Design review of a minibinder against a Saccharospirillum DUF6942 family protein

The target is a DUF6942 family protein from Saccharospirillum, possibly a single domain of it: MFSLSGLGDRSPLLVVCTPHRPPGIQSDRSKGVLPLVRNQLEQLTQAGGNHWRKIFNLYAKLLHGLTPLEPDWQTCREQRLLQTDSACALVFEQKWIPEPGQLCIVMGQTYGRSLGWMANDQVLPAEHPFVQHPEQAVIVTPYFDYRQLSNARLTSLVQLIAGEHPHWLTAFSKRSHQFSADN

The starting design is a 94-residue minibinder: MNIDPEKAKEIFKDFFENDDVDDSDEDAKKFIALLKKKGQPDVEGVYPPKDGSDLKVGYAVLVKKGKDRVNVDLYFDLKKGKYGYEVRPAKDLQ

The predicted pose of the binder on its target:
Amino acid sequence: MFSLSGLGDRSPLLVVCTPHRPPGIQSDRSKGVLPLVRNQLEQLTQAGGNHWRKIFNLYAKLLHGLTPLEPDWQTCREQRLLQTDSACALVFEQKWIPEPGQLCIVMGQTYGRSLGWMANDQVLPAEHPFVQHPEQAVIVTPYFDYRQLSNARLTSLVQLIAGEHPHWLTAFSKRSHQFSADN
Amino acid sequence: MNIDPEKAKEIFKDFFENDDVDDSDEDAKKFIALLKKKGQPDVEGVYPPKDGSDLKVGYAVLVKKGKDRVNVDLYFDLKKGKYGYEVRPAKDLQ
């Protein structure tokens, strides 16, 4: 029995890393990252429950905030999130080292510490709850839960990425516009 | 008139499993209103977990208990897939 490494584009520029695995994603033939098709998120949400719905919604809000190609984030969730050529992926339960041109978002400071992206005595600051790794393109954020990553904090994260990773955002925006033109 | 943590846990479970809120700013407001509606009137506030937990998701509910204040953590344990609670002494959450 093989376990998936994640969901989304197999050639991502944005990689979100979670310490958890949604139920019902076991595949005895698939390895690596599995691209979603439209409406497959509904099946995953039914299997994974409301906390996984919120993870996908927050990711869609992040994606739409970075590249607002759709009328709203709900449309982004349905039409772009974690699909082939979307340039975004969600990786489960493993340390992902960003390749050149990638930006990694690690959800949760406990996970960030356990992977070595944050020092053991480091905390996410209350007023600006993001820690950037000094050498790798990795940002540790609060867990993707509405109680921890509010709309205001999500806006702050988008602003941080735009300010600190402008060349990455240019490349990501180009890939996102190409996705929108092709679909 | 003190909080009943077991009842509050069941209210949290129903809320967590059935809410349709997609606005993170409204989620806490709805939950505190629900707690008060369901007979938990000593609730002073509902706060996210302070440590940015990626093991448990839920609320820290600040409530009166006699002359004191306590936190009741109401959570879903992401690894075990179970609901729980923990009563702690009050601390500044924000």

All structures and outcomes described here are computed predictions rather than measurements, and real binding may differ.

With V57K, the binder is predicted to bind the target far less tightly than the starting design, which serves as the baseline. Binder Val57 sits in a loop and rests against target Tyr143 and Asp145. Lysine could in principle pair with that aspartate, but the candidate has no reliable placement on the target. A long, charged side chain may fit poorly where a compact, nonpolar one lay against the tyrosine.

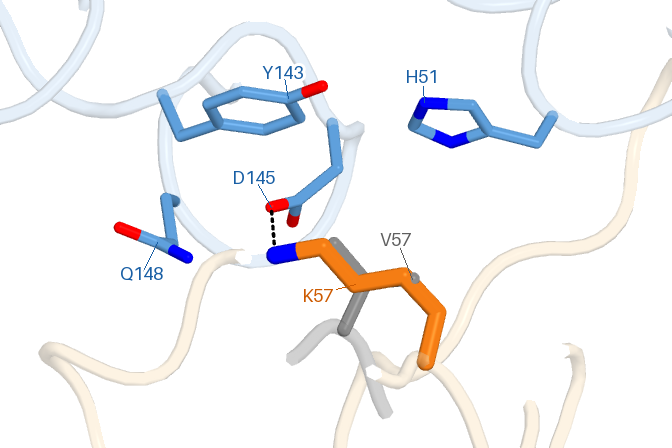
V57K with the old side chain in gray, the new one in orange, and target His51, Tyr143, Asp145 and Gln148 in blue. The close-ups each come from a single predicted structure, whose polar contacts are dashed; the discussion ignores those that don't recur across predictions.

Putting V57R into the binder is expected to make binding much weaker. Arginine offers a broader charged group at the same loop position, and again no convincing complex emerges. Valine's fit against target Tyr143 and Asp145 seems to be worth more than a possible salt bridge, and valine stays.

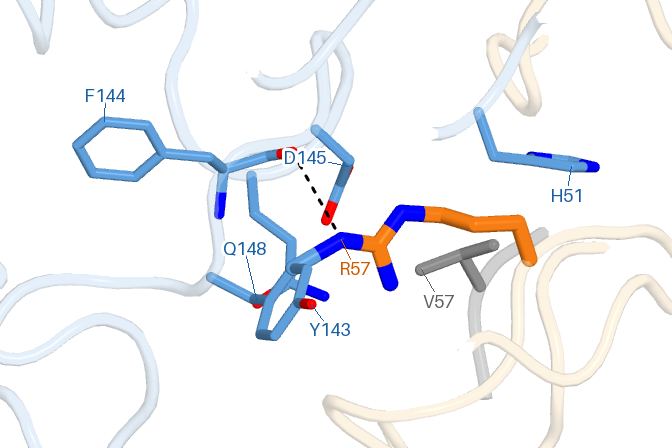
V57R beside target His51, Tyr143, Phe144, Asp145 and Gln148.

With D27Q in place, the binder roughly matches the baseline in predicted binding. Asp27, in the binder's second helix, forms a salt bridge with target Arg147, whereas neutral glutamine only grazes target Lys54, Tyr146 and Arg147. Elsewhere, binder Phe16 loses contact with target Arg147, and binder Asp22 trades its salt bridge to target Arg53 and hydrogen bond to Asn57 for a salt bridge to Lys61. The charge at position 27 looks dispensable here, perhaps because the interface can rearrange. The substitution is not kept.

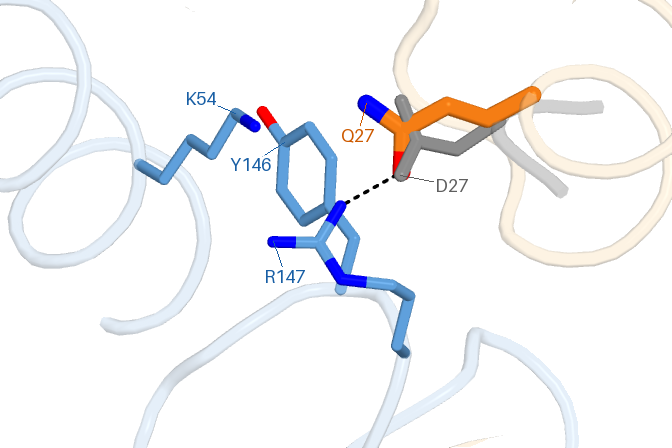
D27Q beside target Lys54, Tyr146 and Arg147.

Candidate D23F is predicted to lower affinity sharply. Asp23, in a binder loop, hydrogen-bonds to target Asn151. The phenylalanine ring cannot make that bond, and the binder's position on the target becomes uncertain. A bulky hydrophobic group probably suits this largely polar patch poorly, and Asp23 is retained.

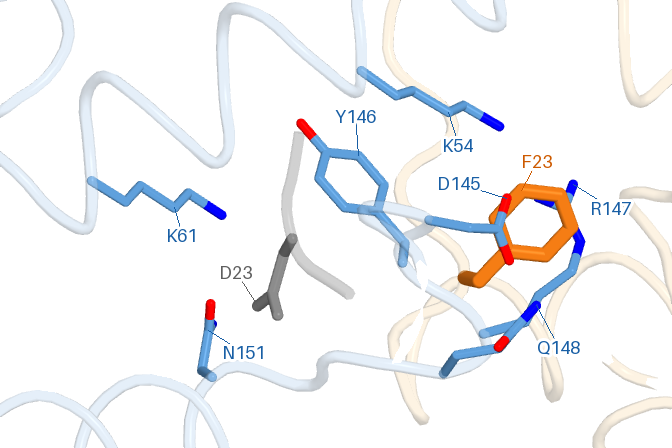
D23F laid onto the baseline's pose, with nearby target residues including Tyr146, Arg147 and Asn151.

For D22Y, the computed effect on binding is strongly unfavorable. Binder Asp22, in the same loop, forms a salt bridge with target Arg53, a hydrogen bond to Asn57 and a backbone hydrogen bond to Lys61, and lies against Trp73. With tyrosine, no dependable binding arrangement is found. The likely cost is the loss of a small, negative side chain matched to basic and polar neighbors. The baseline is unchanged.

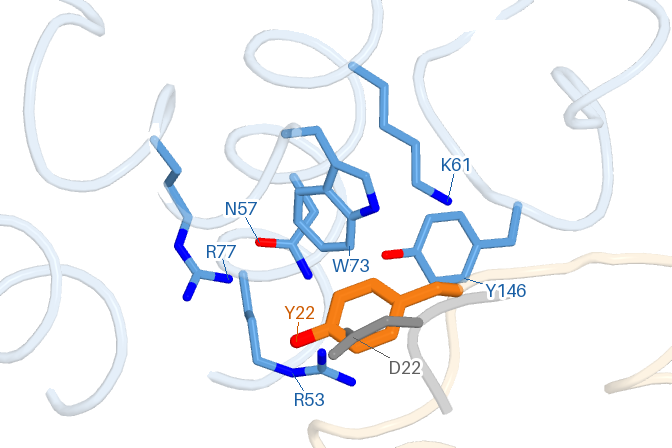
D22Y laid onto the baseline's pose, with target Arg53, Asn57, Lys61, Trp73, Arg77 and Tyr146.

With V57D, the modelled binder holds the target far less tightly. Aspartate puts a negative charge where binder Val57 touches target Tyr143 and Asp145, and the resulting complex is too uncertain to interpret. Repulsion from Asp145 could contribute, but it cannot explain why lysine and arginine also fare badly. The simpler inference is that this position prefers a compact, nonpolar side chain to a charge of either sign, so Val57 remains.

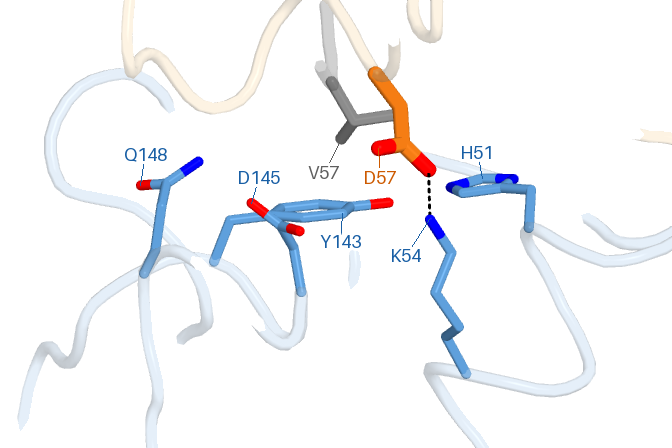
V57D beside target His51, Lys54, Tyr143, Asp145 and Gln148.

Introducing D54V is expected to weaken binding greatly. Binder Asp54 reaches from a loop into a site formed by target Pro19, Gly108, Thr110, Tyr111 and Tyr143. It hydrogen-bonds to Thr110 and the backbone of Tyr111, while its own backbone bonds to target His20. Valine is similar in size, but its side chain cannot accept hydrogen bonds, which may be why the candidate finds no settled position. It is set aside.

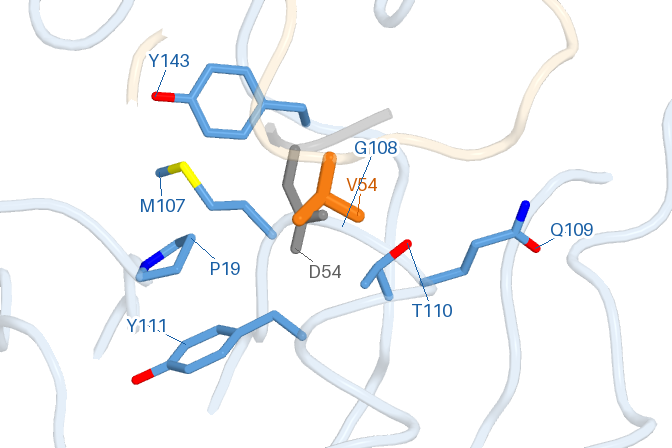
D54V laid onto the baseline's pose, with target residues including Pro19, Gly108, Thr110, Tyr111 and Tyr143.

With Y59E in place, the binder falls far below the baseline in predicted binding. Tyr59, on the binder's second strand, lies against target Arg147. Glutamate might seem a natural partner for arginine, yet it yields no trustworthy complex. An aromatic ring gives arginine a broad surface to rest on, and a complementary charge apparently does not replace it. Tyr59 stays.

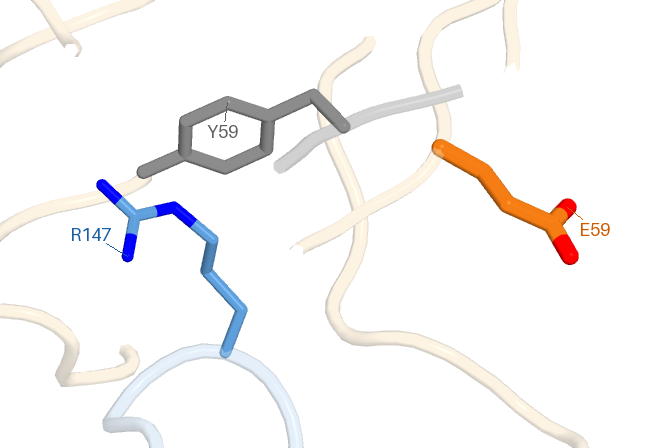
Y59E laid onto the baseline's pose, with target Arg147.

Candidate D54P is computed to be strongly affinity-lowering. Proline removes the carboxylate that binder Asp54 presents to target Thr110 and Tyr111, and the binder can no longer be placed with confidence. Its ring may also distort the loop, but the loss it shares with valine is side-chain hydrogen bonding, a plausible cause of both results. Asp54 is kept.

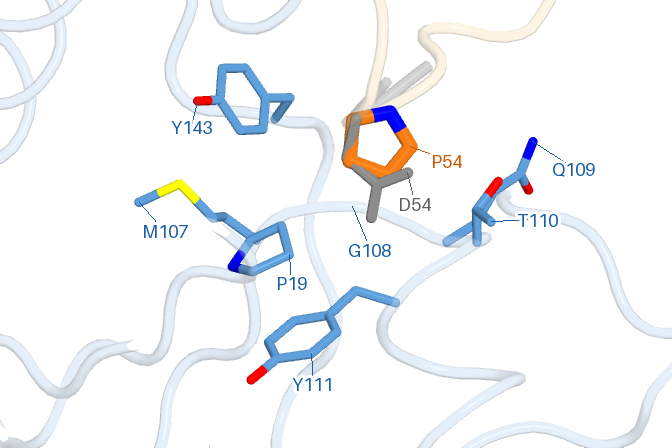
D54P laid onto the baseline's pose, with target residues including Pro19, Gly108, Thr110, Tyr111 and Tyr143.

For K30A, the predicted effect on binding is strongly favorable. Position 30 lies in the binder's second helix, and neither lysine nor alanine there makes a consistent contact with the target. The changes appear elsewhere: binder Asp22 and Ser24 gain backbone hydrogen bonds to target Tyr146 and Arg147, respectively, and binder Asp27 settles against Tyr146. Binder Phe16 loses contact with target Arg147, and binder Asp51 loses its backbone hydrogen bond to target Gln109.

Direct contacts at position 30 do not explain the gain. Alanine may stabilize the helix, or removing a positive charge may ease the approach to a basic target surface. The K30A design becomes the baseline.

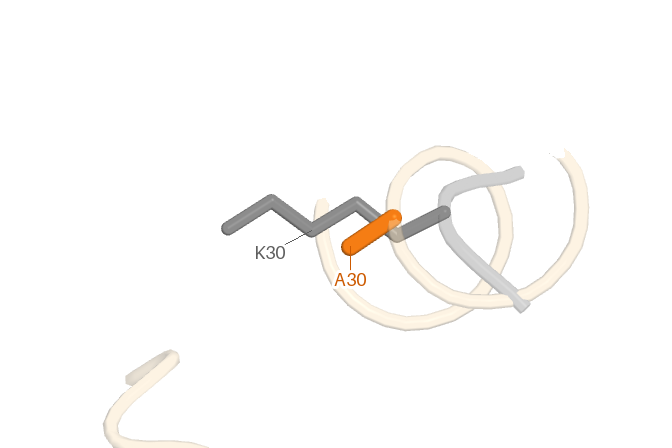
K30A, with no target residue close enough to be drawn.

With L55F, the binder is predicted to bind far less tightly than the new baseline. Binder Leu55, in the loop beside Asp54, touches target Thr110. Phenylalanine is also hydrophobic, but it leaves the binding arrangement unresolved. Its larger, rigid ring may interfere with the seating of this loop, and the substitution is dropped.

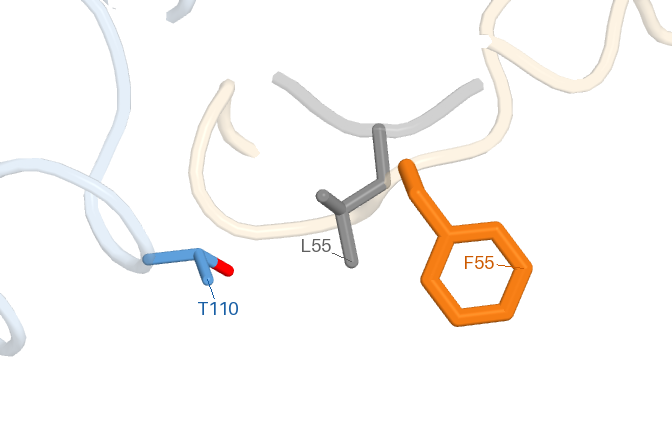
L55F laid onto the baseline's pose, with target Thr110.

Adding D19S to the binder is expected to make binding tighter. Binder Asp19, in a loop, forms salt bridges with target Arg53 and Lys54 and a side-chain hydrogen bond to Asn50, while its backbone bonds to Asn50 and Arg53. Serine keeps only the backbone bonds, and binder Asp27 also loses a salt bridge that it makes to target Lys54 in the baseline. These losses do not account for an improvement. Serine may favor the bound loop shape or be easier to strip of water. D19S joins K30A in the baseline.

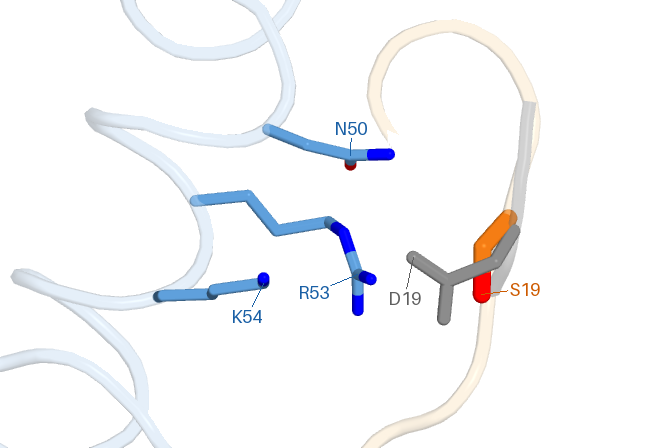
D19S beside target Asn50, Arg53 and Lys54.

With P48Y in place, the binder is predicted to underperform the baseline by a wide margin. Pro48, in a binder loop, rests against target Arg147. Tyrosine keeps that contact and also reaches target Gln148, but binder Asp27 loses its salt bridge to Arg147. Since D27Q gives up that bridge at little apparent cost in the starting design, its loss may not be the whole explanation. Proline's rigidity and small size could also matter, and Pro48 stays.

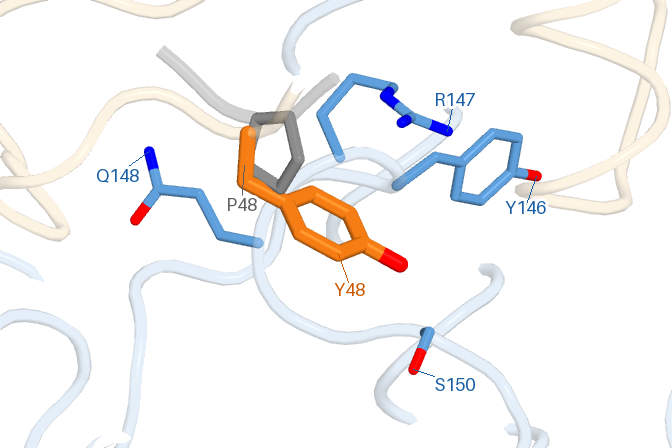
P48Y beside target Tyr146, Arg147, Gln148 and Ser150.

For Y59E, now made alongside K30A and D19S, the computed effect on binding is again strongly unfavorable. The binder loses the ring that lies against target Arg147, and no credible placement results. The same outcome in both backgrounds supports a preference for tyrosine's packing surface over glutamate's charge. The baseline stands.

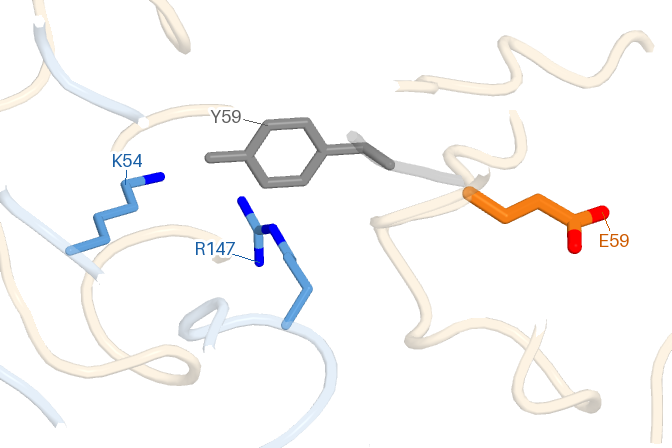
Y59E beside target Lys54 and Arg147.

With V21A, the binder is predicted to bind much less tightly. The backbone of binder Val21, in the loop beside Asp22, hydrogen-bonds to target Arg53 and Tyr146, whereas that of alanine bonds to target Lys54. Binder Asp22 loses its links to target Arg53, Asn57 and Tyr146 and gains a salt bridge to Lys61. Binder Ser19 picks up a backbone bond to target Lys54, and binder Phe16 regains contact with target Arg147. Valine's branched side chain may hold the loop in the shape that the original network needs. Val21 is retained.

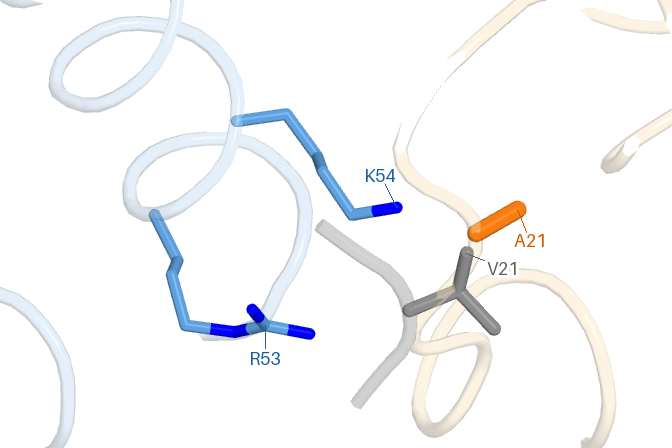
V21A beside target Arg53 and Lys54.

The best design overall carries K30A and D19S, has a confidently modelled interface, and is predicted to bind far better than the start: MNIDPEKAKEIFKDFFENSDVDDSDEDAKAFIALLKKKGQPDVEGVYPPKDGSDLKVGYAVLVKKGKDRVNVDLYFDLKKGKYGYEVRPAKDLQ

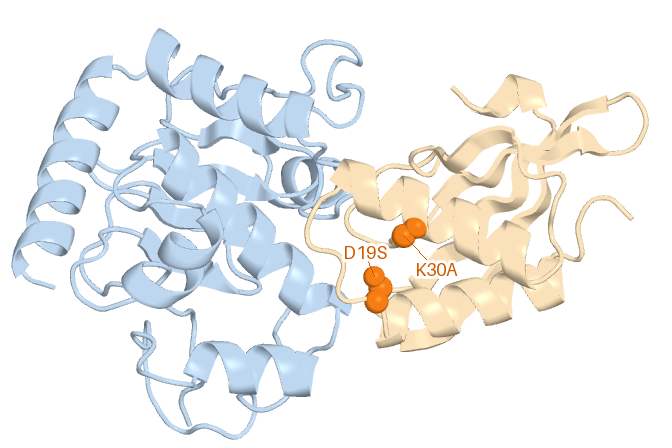
The whole final complex, with the target in pale blue, the binder in pale orange, and the side chains of binder Ser19 and Ala30 as orange spheres.

The predictions favor a binder that meets the target's basic, polar surface around Asn50, Arg53, Asn57 and Lys61 with a well-shaped loop. On the binder, that means serine rather than aspartate at 19, valine at 21 and aspartate at 22, with another aspartate at 23 reaching target Asn151. A second anchor is binder Asp54, hydrogen-bonded at target Thr110 and Tyr111 and accompanied by the aliphatic binder residues Leu55 and Val57. Target Arg147 is best served by the binder's compact Pro48 and aromatic Tyr59, while position 27 tolerates glutamine, at least in the starting design. Away from direct contact, alanine is favored over lysine at binder position 30. Binder Phe16, Ser24, Ser53, Leu78 and Lys79 also touch the target, but their preferences are untested.

The predictions argue against charges at binder position 57, glutamate at 59, valine or proline at 54, a trimmed side chain at 21, and the aromatic replacements tried at 22, 23, 48 and 55. They favor preserving these anchors and testing smaller, neutral side chains in place of nearby charged ones over adding bulk or a charge that merely looks complementary.